# A helical minibinder against phage baseplate assembly protein V

Target, phage baseplate assembly protein V: MSERHLHYDLTEDERRLSNVVLIGQVAELDATRARVRVRAGPILTGWLPFATVRAGPDRTWHAPEPGEQVVLVAPGGDLNQAVVVGSIYRDAYPPPANSPDISCTVWDDGAFVRYDRRQHHWHLSVPFDGRIVIEVGPSKIEMDDAGIRITAPRIDLN

Starting binder, 63 residues: SINGLSLPQFKWFKRLAEGTAQANRDMLAADSDRDDREYYREMIQAFEAAIPVLQEVIDVLSQ

Computed backbone of the complex, before any changes:
């Protein structure tokens, strides 16, 4: 087996794989069917499924939205048979943190949930006029800009 | 890298694709509604077709 054939095969594999793993931007979301259309270069795809962190009896919902940069895998290079396997940041939607000690989600309206493991600090925030509810059956803690309401069959204070 | 993406990113993408396919297999086994089952089969087929491509990328980038 010659050195040239090995190098050519690896280079050819990388070239081929660059045509079946692509980056695009979400153009449209159909939330009812959990599908997106993606613009990848000059091509606008059909409706493609997207991967999610959990998709079983326990399941998550954070659908990619128009403008979001996504990665497609297209078996055989057919973009209409592709799937979205994840998202990557872009300048319009940069990373919301720059430290490995921070885990967070930030919503476009400014709401966020953040844990800082260096400071041991949980911070949950919603915009002005928003509301946070923590609830188990009849027991509830409720917060808005007017105050905090705690309702339960029993409240033990120490 | 392929198209600017790294080996750890592809390993994560493969885990997401595998998780998505497995979750739909579990739902298919549990649900008798014909339309729901057809949806689950489509999801399984799509992500199972993508997994070998992702594995090939991982293998190439691991050399």
């Amino acid at each position: 087996m010659s050195e040239r054939h090995l190098h050519y095969d690896l280079t050819e594999d990388e070239r081929r794989l660059s045509n079946v793993v692509l980056i695009g931007q979400v153009a449209e979301l159909d939330a009812t069917r959990a599908r997106v259309r993606v613009r990848a270069g000059p091509i606008l795809t059909g409706w493609l499924p997207f991967a999610t962190v959990r998709a079983g009896p326990d399941r998550t919902w954070h659908a990619p939205e128009p403008g979001e940069q996504v990665v497609l895998v297209a078996p055989g290079g057919d973009l209409n048979q592709a799937v979205v396997v994840g998202s990557i940041y872009r300048d319009a939607y940069p990373p919301p943190a720059n430290s490995p000690d921070i885990s967070c989600t930030v919503w476009d309206d400014g709401a966020f949930v953040r844990y800082d493991r260096r400071q041991h600090h949980w911070h949950l925030s919603v915009p002005f006029d928003g509301r946070i509810v923590i609830e188990v059956g009849p027991s509830k803690i409720e917060m808005d800009d007017a105050g905090i309401r705690i309702t339960a069959p029993r409240i033990d204070l120490n | 890298s392929i198209n600017g993406l790294s080996l750890p990113q592809f390993k994560w993408f493969k885990r997401l694709a595998e998780g998505t396919a497995q979750a739909n297999r579990d739902m298919l086994a549990a649900d008798s509604d014909r339309d729901d089952r057809e949806y689950y089969r489509e999801m399984i087929q799509a992500f199972e077709a993508a997994i070998p491509v992702l594995q090939e990328v991982i293998d190439v980038l691991s050399q």

The site combines a target helix carrying E14 and L17, a hydrophobic strand surface including V71, V73, V83 and V85, and a loop from P49 to P57. The binder covers it with an N-terminal loop and two helices. All structures here are computed, and changes in binding come from how a structure predictor scores each mutant's interface, with nothing measured. Each mutant is made from, and compared with, the best sequence so far, called the working design.

## Along the target's P49 to P57 loop

The first mutant changes A to S at position 23 and Y to E at position 39. Binder A23 rests on target A55, while Y39 grazes target R33, A34 and R35. The pair is predicted to improve binding and enters the working design. S23 keeps the packing and adds hydrogen bonds to the backbone of target A55 and G56. E39 finds no stable partner, and binder E42 loses its salt bridge to target R35. A small hydroxyl plausibly suits exposed loop backbone, but neither substitution can be credited alone.

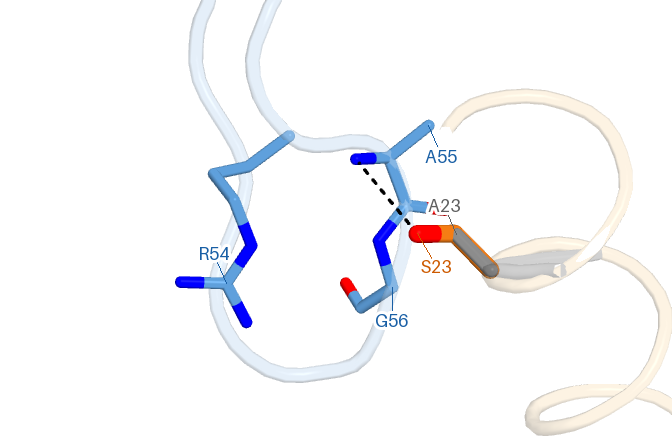
A to S at position 23, with the old side chain gray, the new one orange, and target R54, A55 and G56 blue. These views use one predicted model apiece and draw its polar contacts as dashes; the discussion ignores those that don't recur across predictions.

Changing L to I at position 16 alters a side chain that lies against target V53. The mutant is inferior by the score. I16 only skims target A51, T52 and V85, while binder T20 loses its packing on A51 and S23 its hydrogen bond to target A55. Branching nearer the backbone probably fits this spot less well.

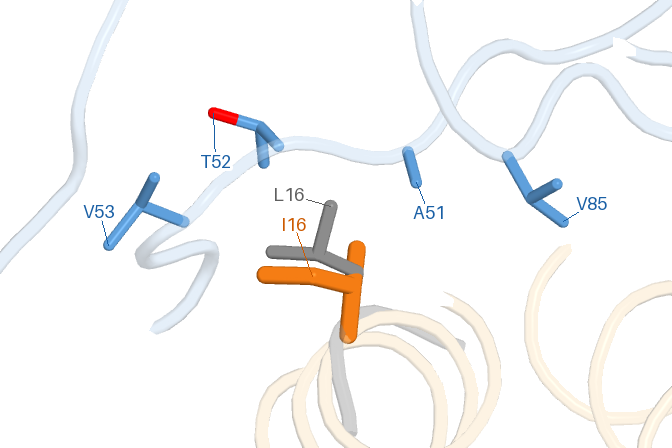
L to I at position 16, beside target A51, T52, V53 and V85.

Next come F to G at position 47 and A to T at position 49. Binder F47 spans target P49, F50, A51 and V83, and binder A49 meets target P75. This combination is computed to be highly unfavorable, and the binder cannot be placed reliably. Losing the ring likely empties a hydrophobic patch, and glycine can loosen a helix, although the threonine may also contribute.

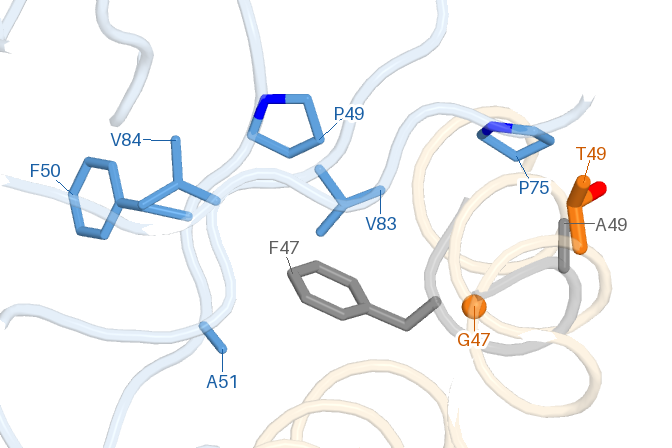
F to G at position 47 and A to T at position 49, near target P49, F50, A51, P75 and V83.

## The valine surface and the target helix

Another mutant pairs N to Q at position 24 with A to V at position 50. Binder N24 brushes target A55, and A50 sits on target V73. Together they are expected to reduce affinity. Q24 hydrogen-bonds to the A55 backbone and V50 adds target P75 and V83, yet binder T20, A49 and V60 lose their packing on target A51, P75 and E14, respectively. The larger side chains may gain local contact at the expense of the overall fit.

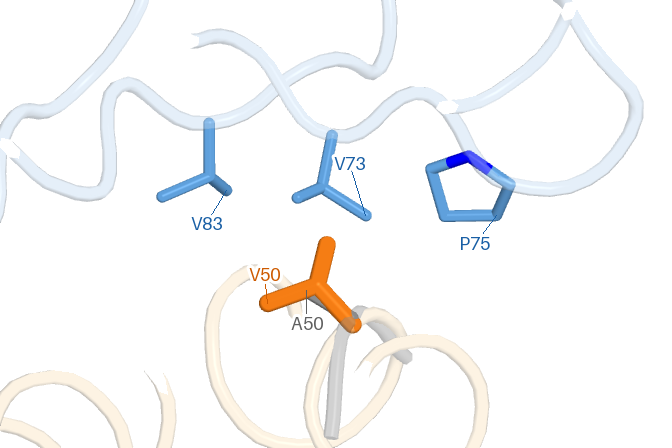
A to V at position 50, facing target V73, P75 and V83.

The substitution of V to A at position 57 shortens a side chain that leans on target L17. It is superior by the score and joins the working design. A57 hardly reaches L17, but the backbone of binder S1 gains a hydrogen bond to target E14. Less bulk here may let the binder's N-terminus settle against the target helix.

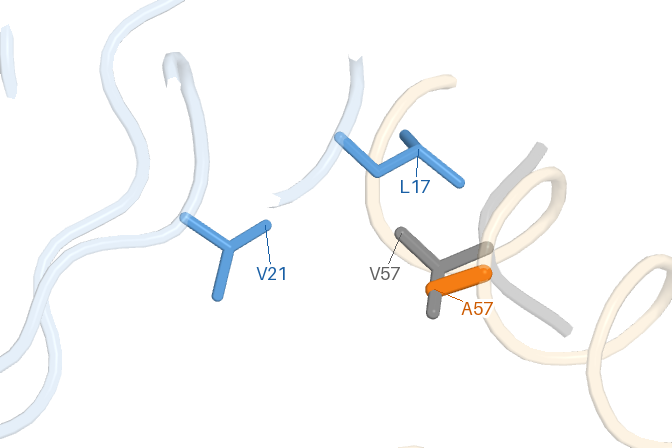
V to A at position 57, with target L17 and V21.

## Around target R35, V53 and I88

In the working design, binder E39 now makes glancing contact with target R35. Changing E to Q at position 39 is predicted to weaken binding greatly. Q39 has no lasting contact, and binder L5 and T20 lose their packing on target I23 and A51. Because the two side chains are similar in size, lost attraction to the positive arginine is a reasonable explanation.

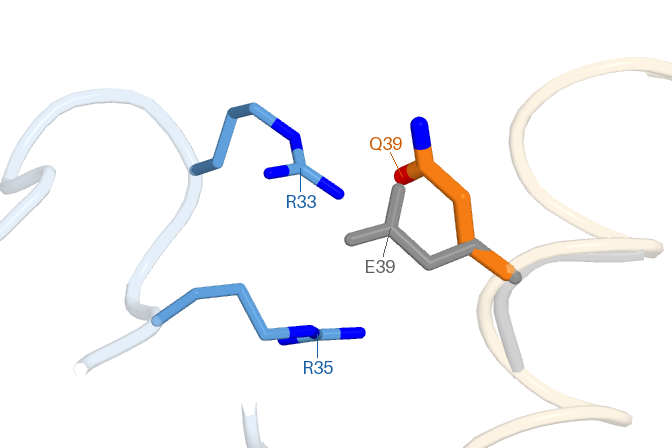
E to Q at position 39, near target R33 and R35.

With L to Y at position 16, an aromatic ring replaces the leucine lying on target V53. The result is far inferior by the score. Y16 touches target A51, T52, V53 and V85 only lightly, and binder S1 loses its bond to target E14. Since isoleucine also falls short, the position seems to depend on leucine's particular shape.

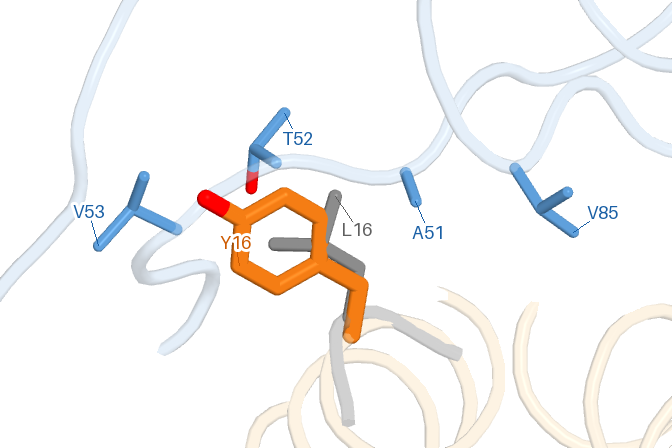
L to Y at position 16, among target A51, T52, V53 and V85.

A double mutant changes Q to Y at position 9 and S to I at position 23. Binder Q9 grazes target I88, while S23 rests on target A55 and bonds to its backbone. Binding is predicted to be severely impaired, and no dependable bound arrangement emerges. Isoleucine lacks serine's hydroxyl, which may matter, but its effect cannot be separated from the tyrosine's.

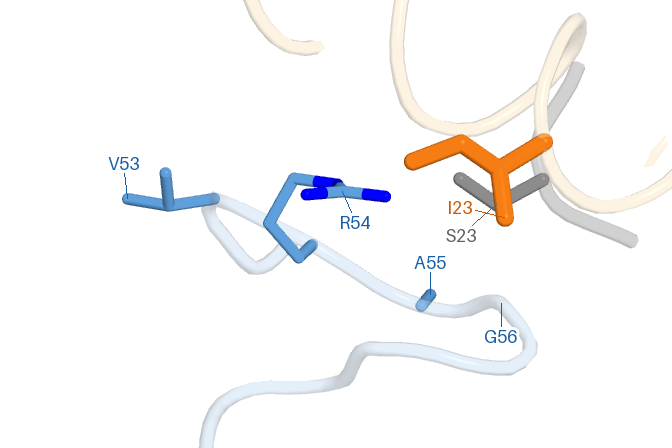
S to I at position 23, alongside target V53, R54, A55 and G56.

The single substitution of Q to L at position 9 makes the light contact with target I88 a potentially hydrophobic one. It is expected to reduce affinity sharply. The binder's placement becomes uncertain, which so marginal a contact does not explain. The result does suggest that position 9 could have contributed to the preceding loss.

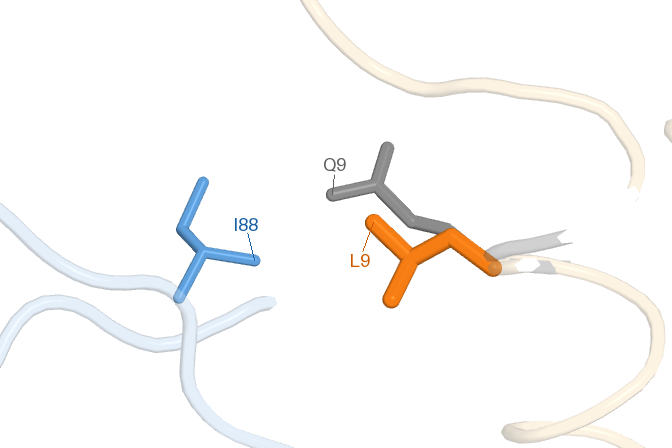
Q to L at position 9, next to target I88.

## The binder's N-terminal loop and second helix

The next mutant combines S to A at position 1 with A to F at position 49. The binder's S1 backbone bonds to target E14, and A49 lies against target P75. The pair is computed to be unfavorable. A1 retains only faint contact with E14, and F49 meets P75 without gaining another partner. Serine may help position the terminal backbone, though the added ring could also be responsible.

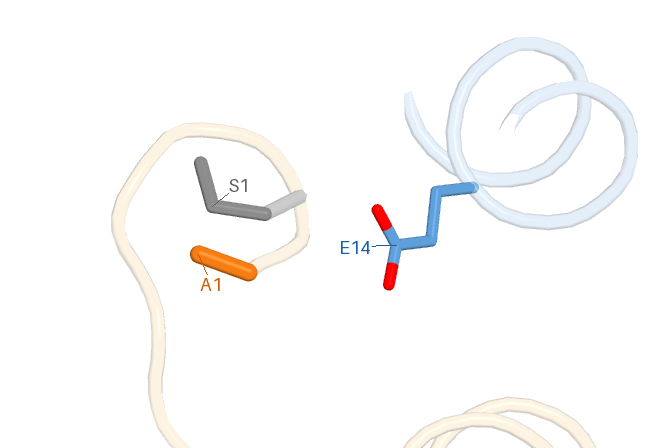
S to A at position 1, with target E14.

Two hydrophobic residues change together in L to I at position 5 and F to L at position 47. Binder L5 contacts target I23, V71 and I88, and F47 covers target P49, F50, A51 and V83. Predicted binding weakens greatly. I5 loses I88 and L47 keeps only V83. Binder S1 and I2 lose contacts with target E14, and S23 its bond to target A55. New packing by binder Q9 on target I88 and binder L54 on target V85 apparently cannot compensate.

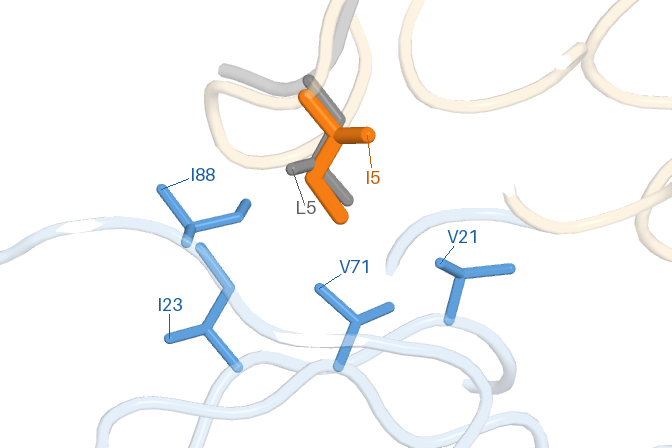
L to I at position 5, among target V21, I23, V71 and I88.

## Target P49 and the neighboring strands

Another pair is D to S at position 31 and M to L at position 43. Binder D31 lies in a loop without a regular target partner, and M43 rests on target P49. The mutant is expected to enhance affinity and becomes the working design. S31 remains unengaged, L43 still meets P49, and binder V60 loses contact with target E14. These contacts do not account for the gain, which could come from either substitution.

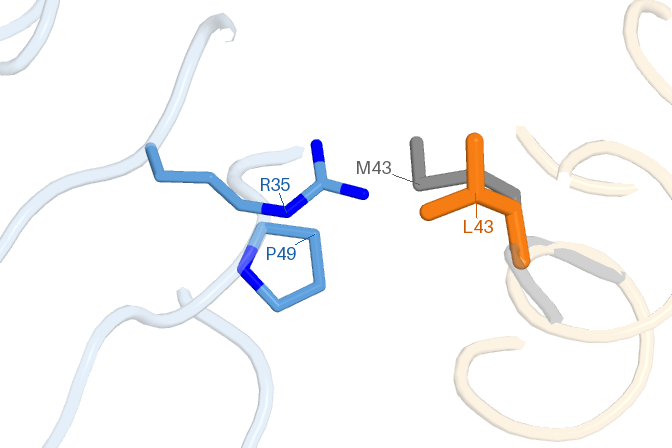
M to L at position 43, beside target R35 and P49.

Changing F to M at position 10 and A to I at position 50 alters residues seated on target V21 and V73, respectively. This mutant is far inferior by the score and has no trustworthy docked position. Crowding at position 50 would agree with the earlier valine mutant, but neither substitution there is made alone, and losing the F10 ring may matter as much.

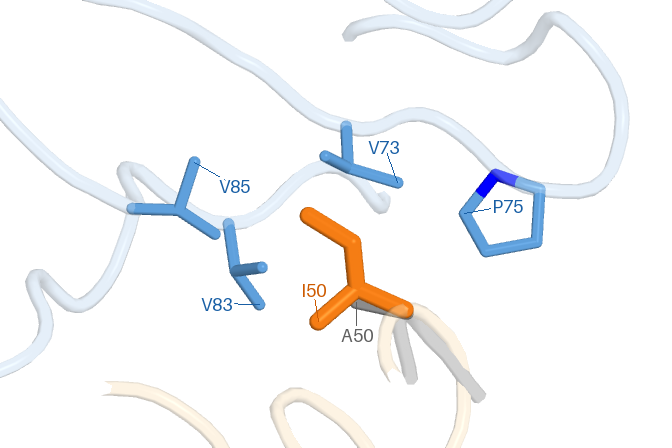
A to I at position 50, overlaid on the working design's pose, with target V73, P75, V83 and V85.

The following mutant carries L to R at position 43 and A to G at position 46. Binder L43 sits against target P49, while A46 just reaches target V83. The substitutions are predicted to impair binding heavily, leaving the binding mode unresolved. A charge at a nonpolar contact and a flexible glycine within the helix are both plausible causes.

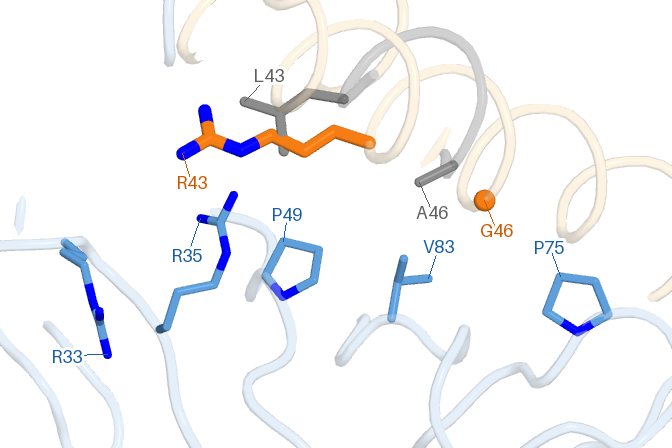
L to R at position 43 and A to G at position 46, near target R33, R35, P49, P75 and V83.

Next, L to M at position 43 accompanies A to I at position 57. The leucine contacts target P49, and the alanine brushes target L17. The computed effect is strongly unfavorable. M43 retains P49, I57 presses on L17 and binder V53 gains target V20, but binder S1 loses its bond to target E14. This mirrors the earlier shortening at position 57 and suggests that bulk there is costly, although methionine may share the blame.

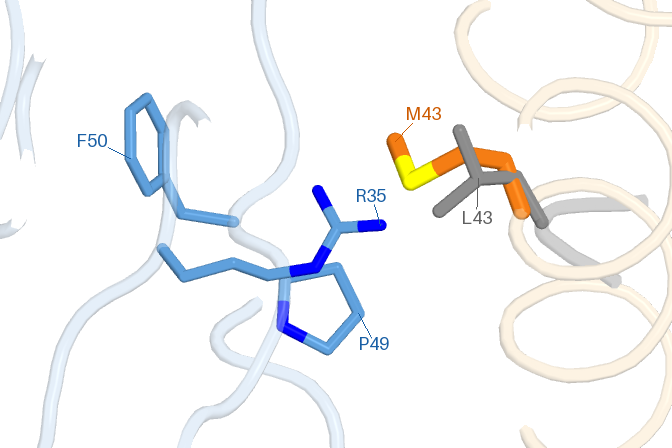
L to M at position 43, with target R35, P49 and F50.

## Beside target E14

Substituting S to Y at position 1 enlarges the residue whose backbone bonds to target E14. Affinity is expected to fall steeply. Y1 makes no persistent contact, although binder V60 regains E14. The large ring probably keeps the terminus from adopting its hydrogen-bonding position.

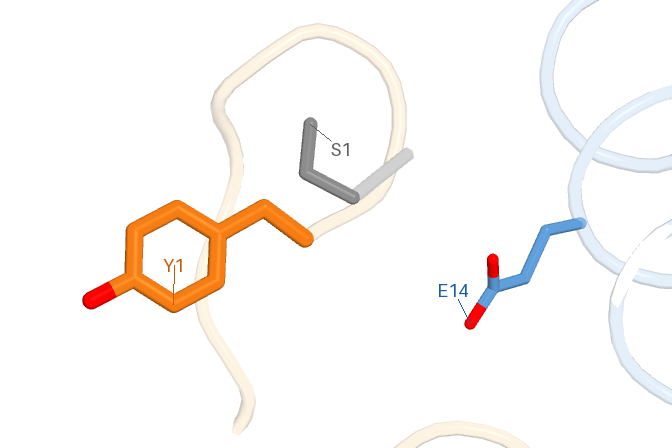
S to Y at position 1, near target E14.

The substitution of I to M at position 2 changes a residue nestled against target E14 and L17. It is predicted to weaken binding markedly. M2 keeps both partners and binder V60 regains E14, but the hydrogen bond from binder S1 disappears. The stiffer, branched isoleucine may hold the terminus in place better than flexible methionine.

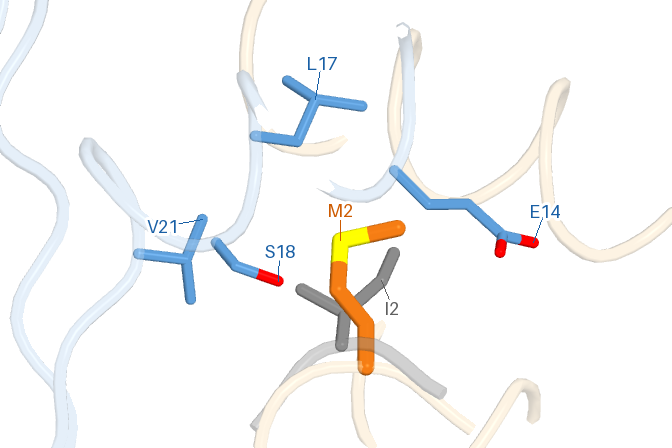
I to M at position 2, against target E14, L17, S18 and V21.

## The interface as a whole

The best design overall carries S23, S31, E39, L43 and A57. It is far superior to the start by the score, and its interface is predicted with confidence.

Final binder: SINGLSLPQFKWFKRLAEGTAQSNRDMLAASSDRDDREEYRELIQAFEAAIPVLQEAIDVLSQ

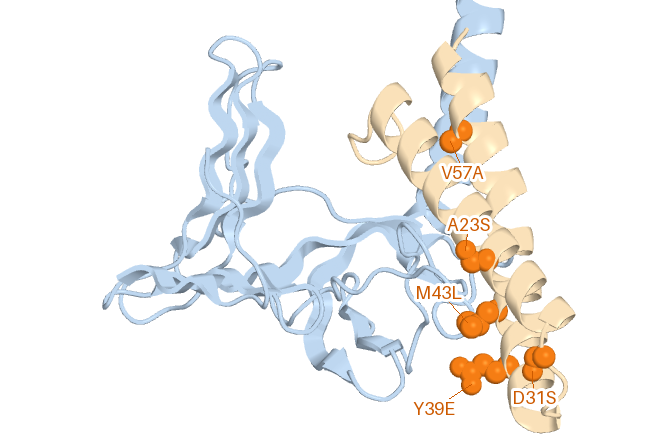
The final complex, with the target pale blue, the binder pale orange, and side chains that differ from the start as orange spheres.

The predictions favor a closely fitted hydrophobic center: binder L5, F10 and F13 over the target's strands, L16 on target V53, L43 on target P49, and the F47 ring spanning target P49 to A51 and V83. Small residues suit the second helix nearby, with direct evidence for alanine at position 57 and only paired substitutions supporting it at 46, 49 and 50.

Around that center, the favored design has S23 bonded to the target's loop backbone, and acidic E39 and E56 forming salt bridges with target R35 and R16. At its N-terminus, S1 and I2 lie against target E14, and N3 bonds to target S18 and V21. Binder Q9 is also preferred, for reasons that remain unclear.

The predictions argue against neutralizing position 39, reshaping L16, disturbing the first two residues and, less directly, placing glycine in the second helix. Added bulk deserves particular caution, since new local contacts can come with the loss of others across the site.